# Reshaping a minibinder for an archaeal phosphoribosyltransferase

Our target was a phosphoribosyltransferase from a Candidatus Woesearchaeota archaeon.

Target sequence: MIFKDRHEAGQQLARELSKYKNKKDVIVLGIPRGGVEVAFNIAKTLKVPLSIVVTKKIGHPFESEFAIGAVSPGGHYSINKQYQAEAGEGYIKNTIKELTKEINRRYKEYTNEKLPKLKNKIVILVDDGLATGFTMLSAVEYVQSQNPKKIIVAIPVAAQDSFEKVKAAANEVVCLQIPVFFAAVGGFYQNFMQLEDEEVKYYLKEGKKYC

Starting binder: SDVLDVVVKRRVDRNGNRYLVVKIRFSRDPFDAAAEFFRRFGDGDDDELQRLIDDFGYDDVDVSDYELVDYEFPDNGDRGVIILLRKLRPKPRR

Predicted starting complex, target first:
Amino acid sequence: MIFKDRHEAGQQLARELSKYKNKKDVIVLGIPRGGVEVAFNIAKTLKVPLSIVVTKKIGHPFESEFAIGAVSPGGHYSINKQYQAEAGEGYIKNTIKELTKEINRRYKEYTNEKLPKLKNKIVILVDDGLATGFTMLSAVEYVQSQNPKKIIVAIPVAAQDSFEKVKAAANEVVCLQIPVFFAAVGGFYQNFMQLEDEEVKYYLKEGKKYC
Amino acid sequence: SDVLDVVVKRRVDRNGNRYLVVKIRFSRDPFDAAAEFFRRFGDGDDDELQRLIDDFGYDDVDVSDYELVDYEFPDNGDRGVIILLRKLRPKPRR
Repeated sequence: MIFKDRHEAGQQLARELSKYKNKKDVIVLGIPRGGVEVAFNIAKTLKVPLSIVVTKKIGHPFESEFAIGAVSPGGHYSINKQYQAEAGEGYIKNTIKELTKEINRRYKEYTNEKLPKLKNKIVILVDDGLATGFTMLSAVEYVQSQNPKKIIVAIPVAAQDSFEKVKAAANEVVCLQIPVFFAAVGGFYQNFMQLEDEEVKYYLKEGKKYC
Repeated sequence: SDVLDVVVKRRVDRNGNRYLVVKIRFSRDPFDAAAEFFRRFGDGDDDELQRLIDDFGYDDVDVSDYELVDYEFPDNGDRGVIILLRKLRPKPRR
């Protein structure tokens, strides 16, 4: 199965989340950049608030494009234990510190607002796919620290082992497919264009019209 | 073939372990081809990787000196894979 684009994937997820439509204590959080397009379609259909969780991947010391983990607001993180000793305690600690500052800066740039209050909320975390799961796991850690009522993860496509890790960490997972062969998220979309920062801002502004 | 580019980088960690970072870029979607490639490499069949590395000018690299640590597909529009290899070390006998 292959999605036409992120709009279609979001519309399908929204149908699976219909029990949350018009709920006053529900908020949808998209992971930028591509996850925001999926999240917008969910938030629009459910008529609930939309915001974001900015995350940054922790790169391997030898190759920054090789992700070994991810950071979310407040320095919450997920890391592959295989690399933890190899990368060194100092590298990880300093990298988390630097990425947390960048996360705060990017959030202000996108929203020009304070972080949403998540206490006692039903939080729906959304991305466009789940490959290694680092970004989503770090986001779940962040949201959990805010004492929510419930954490729901909604993703169109996930690798099997990453799905199991997220299922263990969240209260509920809505996932449309878990393919036997998974190489990359983009392989499950006909159209998988990179979102730009301005498109993220557009969806956040437009989302306010529906809640 | 479908390979457009191969880049090999050498790295050393704080403990002296030596690594290769191999970045391969494809003209087509690499999913099935890359998966089959890494299955074969995991079984000790490194001939195809060695040929690619040689073809792109890295004649001083002997892949058989290395073990696969991990690989990852970039999360972007690039049709590629990043491979991390660690140089084999004989264990001390004493």

Every structure and binding effect described here was predicted by computer, and none was measured in a laboratory.

## Trial 1

We began with the starting binder as the template, our name for the best design so far. The replacement was p.Arg11Lys, on the binder's first strand, where arginine lay against target Phe62 and hydrogen-bonded to its backbone.

Predicted binding was about the same, and the template stayed. Lysine kept the packing but lost the hydrogen bond, which suggested that the bond mattered little.

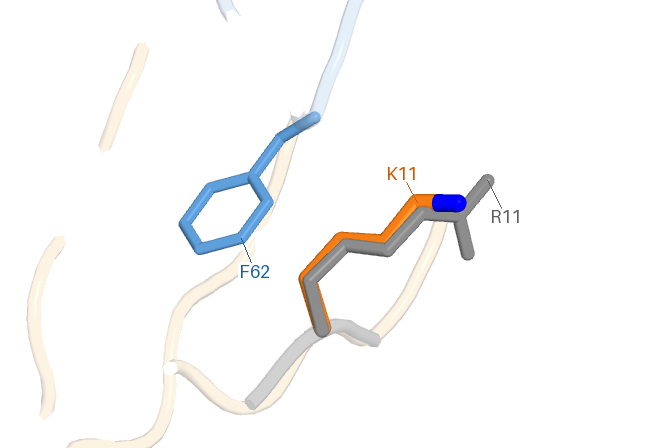
The site of p.Arg11Lys beside target Phe62, with the old side chain gray, the new one orange and target residues blue. The close-ups each come from a single predicted structure, whose polar contacts are dashed; the text goes by what most predictions agree on, which may be fewer bonds.

## Trial 2

Next, p.Arg11Lys was paired with p.Phe37Met. Unlike Arg11, the binder's Phe37, in the first helix, had no lasting contact with the target.

The pair scored level with the template and was not kept. Lys11 again rested on Phe62, while Met37 stayed out of the interface, presumably leaving it undisturbed.

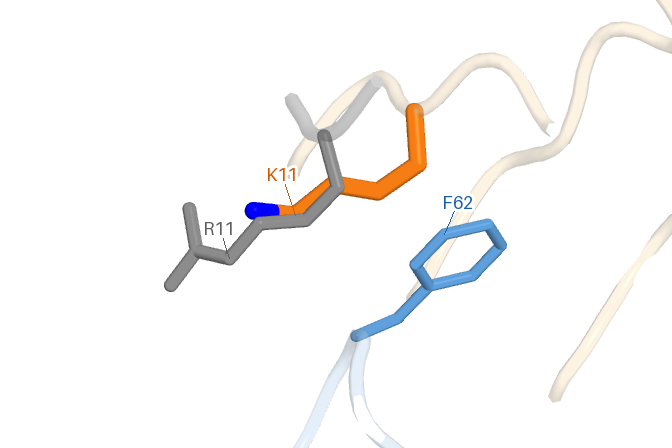
A view of p.Arg11Lys with target Phe62.

## Trial 3

Now came p.Phe31Tyr and p.Tyr71Trp. In a binder loop, Phe31 sat against target Ala183, Ala184 and Gly187; on the third strand, Tyr71 only grazed target Phe66.

Computed binding hardly moved, so the template stood. Tyr31 retained only Ala183, and Trp71 remained marginal. Binder Asp75 and Asn76 gained contacts with target Glu65, including a backbone-to-backbone hydrogen bond from Asp75. Gains and losses may have cancelled.

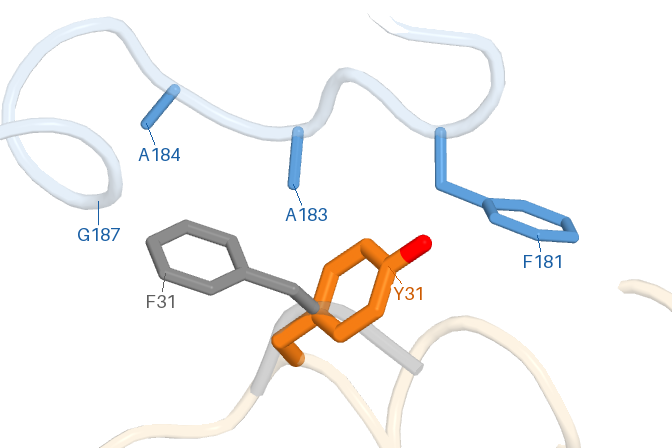
The replacement p.Phe31Tyr near target Phe181, Ala183, Ala184 and Gly187.

## Trial 4

This trial combined p.Tyr19Phe and p.Leu84Pro. Tyr19, on the binder's second strand, packed against target Phe62 and hydrogen-bonded to Glu86. Leu84, on the fourth, brushed target His60, Phe66 and Tyr83.

Predicted binding was weaker, and both were dropped. The complex could not be modelled with confidence. Phenylalanine lacks the hydroxyl that reached Glu86, and proline interrupts a strand's backbone hydrogen bonding, so either might have been responsible.

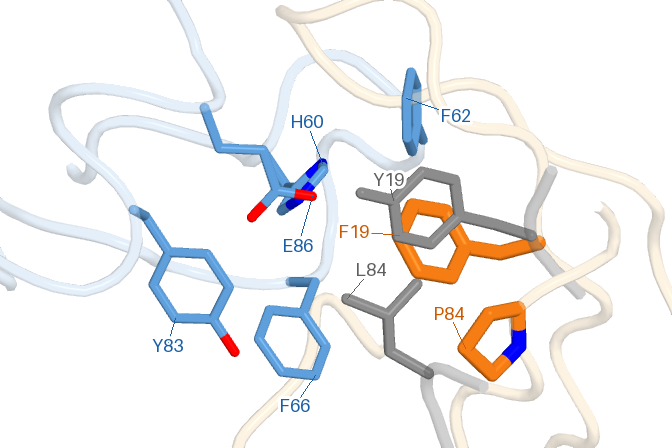
The variant with p.Leu84Pro and p.Tyr19Phe laid onto the template's pose, with target His60, Phe62, Phe66, Tyr83 and Glu86.

## Trial 5

Then we came to p.Phe31Asp and p.Glu72Gln. The binder's Phe31 covered target Ala183, Ala184 and Gly187, and its Glu72, on the third strand, leaned on target Phe66.

This design scored far above the template and took its place. Gln72 kept Phe66 and added a hydrogen bond to the backbone of target Ala67. Asp31 made no stable contact, while binder Phe38 reached target Phe181.

Why might that have helped? An amide can donate a hydrogen bond, which a charged carboxylate cannot, and it brings no negative charge toward target Glu65. Removing the ring at 31 may also have let the helix settle differently. This trial could not divide the credit.

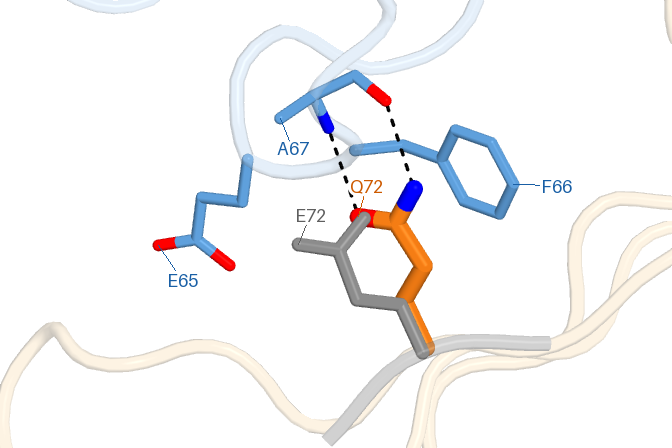
A close-up of p.Glu72Gln with target Glu65, Phe66 and Ala67.

## Trial 6

Two neighbors on the binder's third strand changed, through p.Val69His and p.Asp70Tyr. Val69 just reached target Tyr83; Asp70 hydrogen-bonded to it and packed against both it and Phe66.

Computed binding went down, and the template was retained. Tyr70 touched both rings but made no hydrogen bond, and His69 skimmed target Glu86. The binder shifted, with its Asp13 gaining Phe62 and its Phe38 losing Phe181. Perhaps the larger side chains fitted poorly where a short hydrogen-bond acceptor had served.

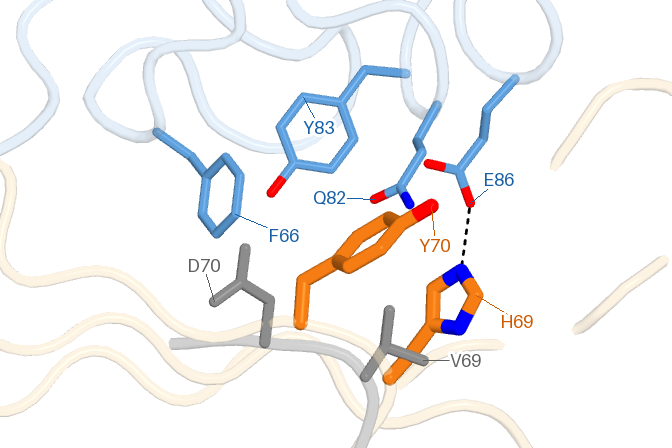
The replacements p.Asp70Tyr and p.Val69His with target Phe66, Gln82, Tyr83 and Glu86.

## Trial 7

Here there was one replacement, p.Lys23Ala. From the binder's second strand, Lys23 formed salt bridges with target Glu63 and Glu65 and also lay along Glu63.

The variant scored below the template and was set aside. Alanine reached neither glutamate. Binder Asp78 was no longer close to the like charge of Glu65, but that did not compensate. The likely lesson was that this acidic loop favored a long, positive partner.

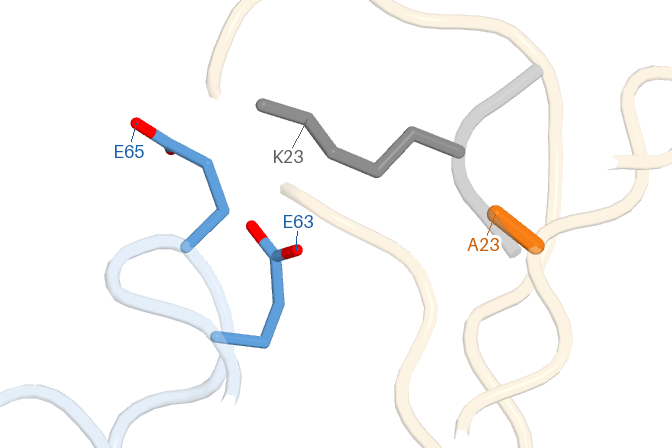
The site of p.Lys23Ala facing target Glu63 and Glu65.

## Trial 8

The next pair was p.Asp13Trp and p.Gln72Val. Asp13, on the binder's first strand, made only glancing contact with target Phe62. Gln72 packed against Phe66 and bonded to the Ala67 backbone.

Predicted binding was much weaker, so neither went forward. No reliable pose emerged. Valine's side chain cannot hydrogen-bond, and tryptophan may have crowded the Phe62 loop, but these remained guesses.

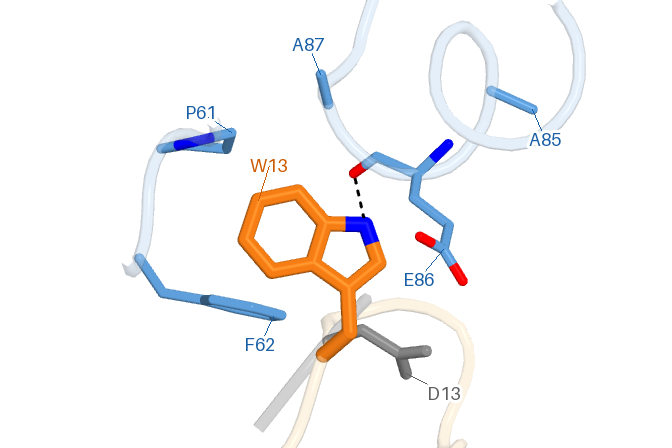
The replacement p.Asp13Trp near target Pro61, Phe62, Ala85, Glu86 and Ala87.

## Trial 9

In the binder's first helix we had p.Ala34Trp. The alanine had made only faint contact with target Ala183.

Computed binding went up, and this became the template. Tryptophan itself scarcely met target Phe181. However, binder Asp32, Ala35 and Phe73 now packed against that ring, while Phe38 let go. The benefit was probably indirect, with the bulky side chain rearranging how its neighbors met the target.

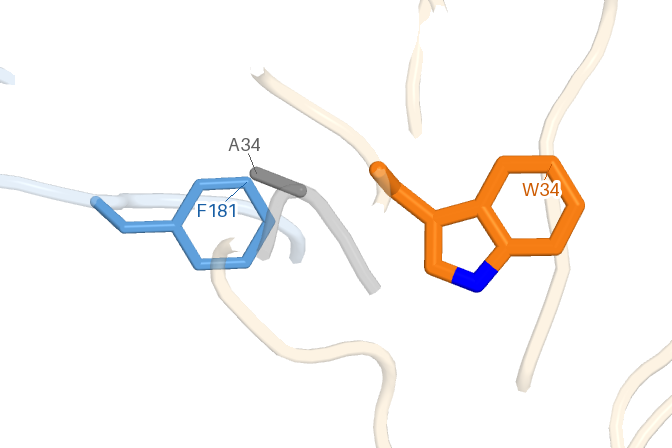
The replacement p.Ala34Trp by target Phe181, with the old binder laid onto the new pose.

## Trial 10

Back on the binder's first strand came p.Arg11Asn and p.Asp13Glu. Arg11 rested on target Phe62, which Asp13 only brushed.

The result scored below the template and was discarded. Neither new side chain held a contact. Binder Lys9 and Val12 engaged Phe62 instead, and Arg14 met target Pro61, but binder Ile82 lost Glu63. Asparagine may have been too short to cover the ring, although Glu13 could have contributed.

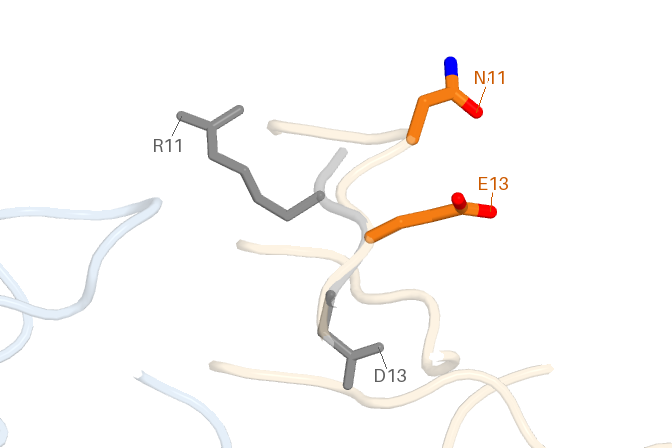
The replacements p.Arg11Asn and p.Asp13Glu, with the old binder laid onto the new pose and no target residue close enough to draw.

## Trial 11

This trial joined p.Lys23His with p.Gln72Met. The binder's Lys23 bridged target Glu63 and Glu65. Its Gln72 now packed against target Phe66, Ala67 and Thr132, still bonded to the Ala67 backbone.

Computed binding dropped sharply, leaving the template in place. His23 offered one hydrogen bond to Glu63 instead of the salt bridges. Met72 kept the packing on Phe66 and Ala67 but lost Thr132 and the backbone bond. Both losses plausibly counted.

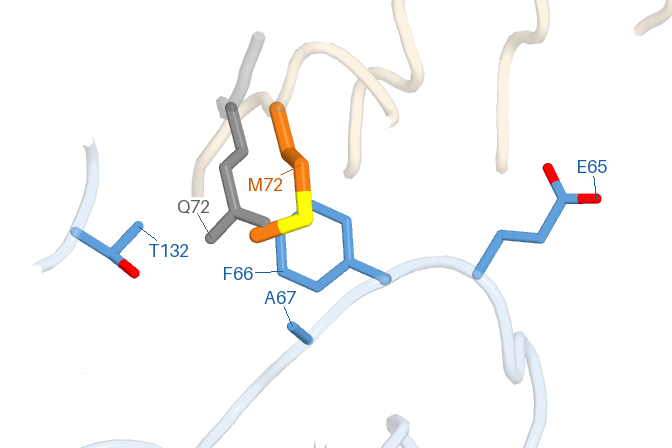
A view of p.Gln72Met with target Glu65, Phe66, Ala67 and Thr132.

## Trial 12

We then saw p.Arg11Gln with p.Arg14Ala. The binder's Arg11 lay on target Phe62, and its Arg14, in a loop, skirted target Ala85, Glu86 and Gly88.

Predicted binding was essentially unchanged, and so was the template. Gln11 still packed against Phe62, while Ala14 lost touch with the target. Position 11 seemed to need reach more than charge, and Arg14 looked dispensable.

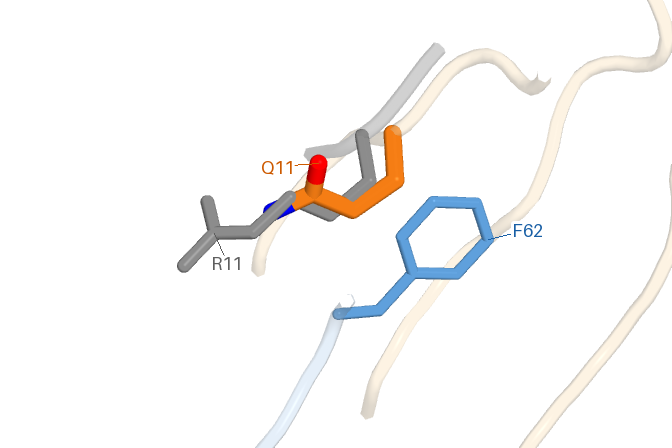
The replacement p.Arg11Gln beside target Phe62.

## Trial 13

With p.Asp31Tyr, a ring returned to the binder loop where aspartate had been lightly touching target Phe181.

Computed binding went down, so aspartate stayed. Tyr31 packed against Phe181 and Ala183, but binder Asp32 lost its own contact with Phe181. Tyrosine had appeared about as good as phenylalanine in trial 3, so either ring may have hindered its neighbors' approach.

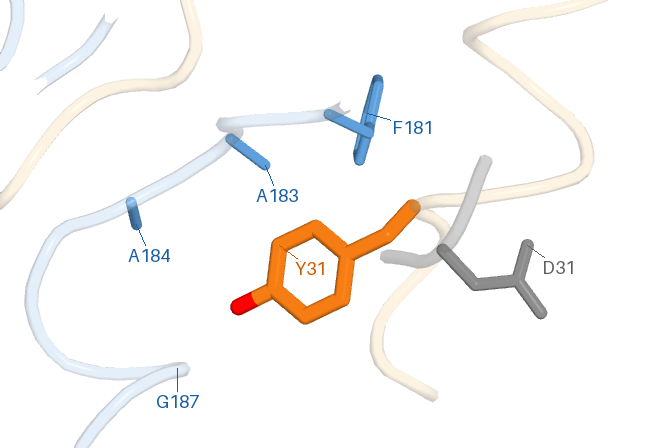
The site of p.Asp31Tyr with target Phe181, Ala183, Ala184 and Gly187.

## Trial 14

Next were p.Arg11Met and p.Ile82Gln. The binder's Arg11 contacted target Phe62, while its Ile82, on the fourth strand, nestled against target Glu63, Glu65 and Phe66.

The pair scored far below the template and was rejected. Its position on the target was too uncertain to assign contacts. Since position 11 had tolerated other long side chains, suspicion fell on the loss of the nonpolar, strand-favoring isoleucine, though that replacement was not tested alone.

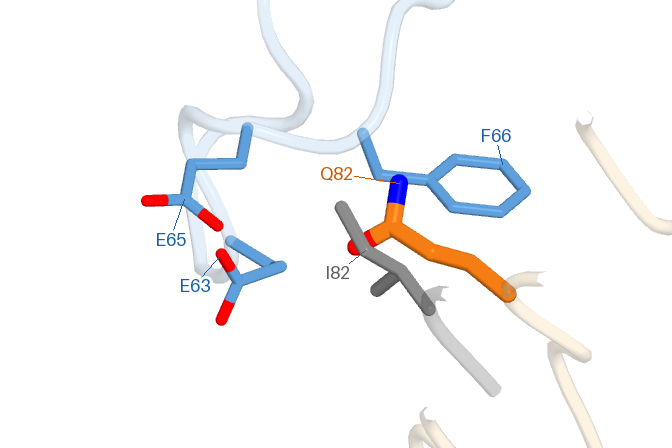
The replacement p.Ile82Gln with target Glu63, Glu65 and Phe66.

## Trial 15

Here p.Arg14His accompanied p.Asp70Met. The binder's Arg14 hovered by target Ala85, Glu86 and Gly88; its Asp70 packed against Phe66 and hydrogen-bonded to Tyr83.

Predicted binding was far weaker, and the template held. His14 gained packing and a backbone hydrogen bond at Glu86, and binder Val69 met Tyr83. Met70 touched both target rings without a hydrogen bond, and binder Phe73 lost Phe181. As in trial 6, extra packing apparently could not make up for the aspartate, though both trials carried a second replacement.

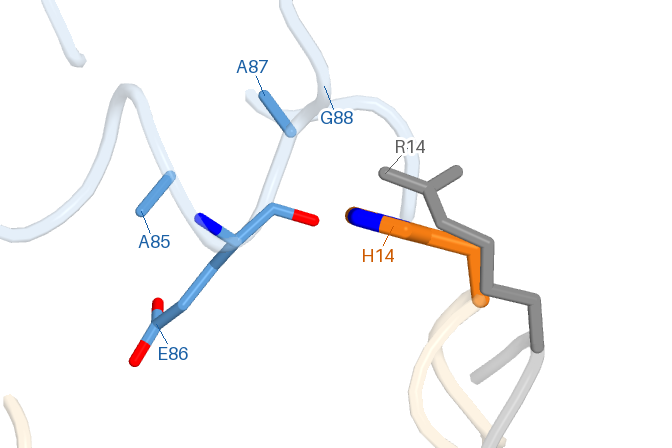
A close-up of p.Arg14His with target Ala85, Glu86, Ala87 and Gly88.

## Trial 16

Then came p.Tyr71Met and p.Phe73His. The binder's Tyr71 grazed target Phe66, and its Phe73, in the loop after the third strand, lay against target Phe181 and Ala183.

Computed binding fell steeply, and neither was adopted. Met71 made no persistent contact. His73 packed against Phe182 and Ala183 and hydrogen-bonded to their backbones, but both it and binder Asp32 were off Phe181. Nonpolar cover for that ring may have been worth more than the new bonds, or Tyr71 may have supported the binder's fold.

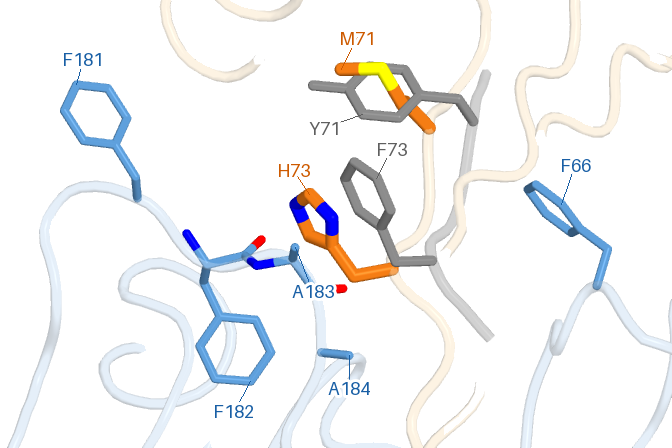
The replacements p.Phe73His and p.Tyr71Met with target Phe66, Phe181, Phe182, Ala183 and Ala184.

## Trial 17

This time p.Arg11Lys came with p.Tyr19Arg. Both original binder residues packed against target Phe62, and Tyr19 also hydrogen-bonded to Glu86.

Predicted binding was stronger, and the pair entered the template. Both new side chains kept Phe62, and Arg19 formed a salt bridge with Glu86. Binder Asp13 and Leu84 also settled against Phe62 and Phe66, respectively. Because Lys11 alone had been neutral on the starting binder, the likelier source was Arg19, whose long chain could cover a ring while its tip paired with an acid.

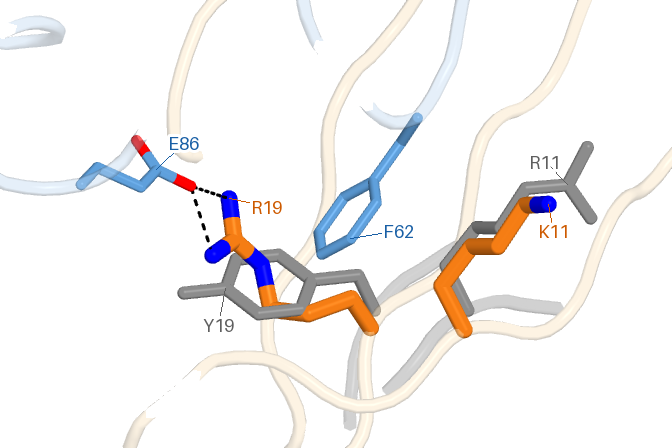
The replacements p.Tyr19Arg and p.Arg11Lys with target Phe62 and Glu86.

## Trial 18

The replacement here was p.Gln72Phe. The binder's glutamine touched target Phe66, Ala67 and Thr132 and hydrogen-bonded to the Ala67 backbone.

The variant scored far below the template, so glutamine remained. Phe72 kept all that packing and added target Glu65, and binder Arg14 bonded to the backbone of target Ala85. What disappeared was the bond to Ala67. Together with the valine and methionine variants, this pointed to a site that needed a polar partner for the target's backbone.

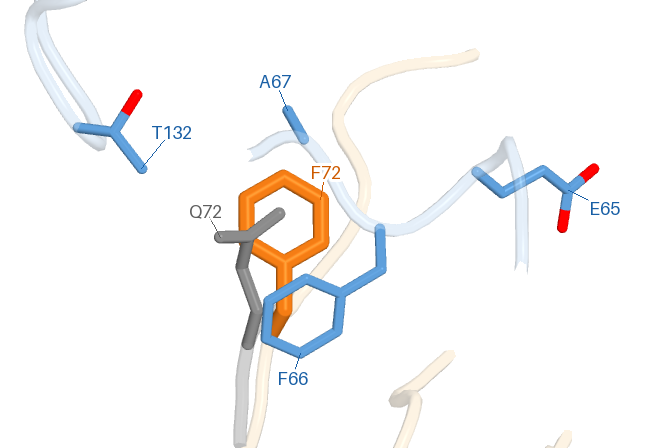
A view of p.Gln72Phe with target Glu65, Phe66, Ala67 and Thr132.

## What the predictions favored

The best design came from trial 17 and carried p.Arg11Lys, p.Tyr19Arg, p.Phe31Asp, p.Ala34Trp and p.Glu72Gln. It scored far above the starting binder, with a confidently modelled interface.

Final binder: SDVLDVVVKRKVDRNGNRRLVVKIRFSRDPDDAWAEFFRRFGDGDDDELQRLIDDFGYDDVDVSDYELVDYQFPDNGDRGVIILLRKLRPKPRR

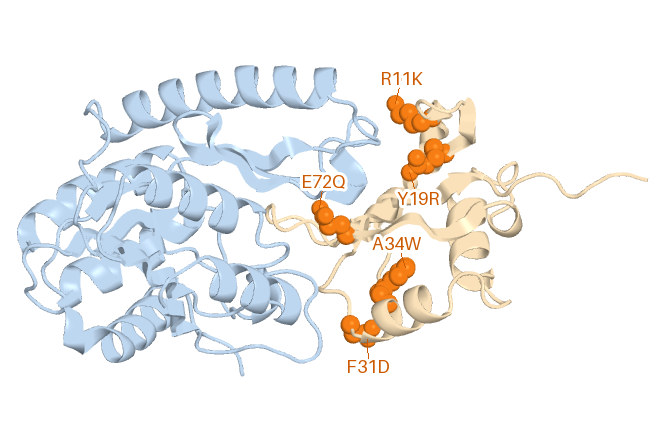
The whole final complex, with the target pale blue, the binder pale orange and the side chains that differ from the start as orange spheres.

So what did this target want? The predictions favored positive side chains facing its glutamates: binder Lys23 at Glu63 and Glu65, and Arg19 at Glu86. Binder Lys9 with Glu63, and Asp75 with target Lys57, formed further salt bridges that were never tested.

They also favored specific hydrogen bonds, above all from binder Gln72 to the Ala67 backbone, and probably from Asp70 to Tyr83. Around these, the target's rings needed cover: a long side chain at binder position 11 for Phe62, nonpolar Ile82 and Leu84 for Phe66, and Phe73 for Phe181, helped by a small residue at 31 and bulky Trp34.

The predictions argued against removing the charge at 23, putting a ring at 31 or making 72 nonpolar. On less direct evidence, they discouraged enlarging 70, making 73 or 82 polar, and placing proline in the fourth strand. Above all, they did not favor extra packing bought at the cost of the hydrogen bond to the target's Ala67 backbone.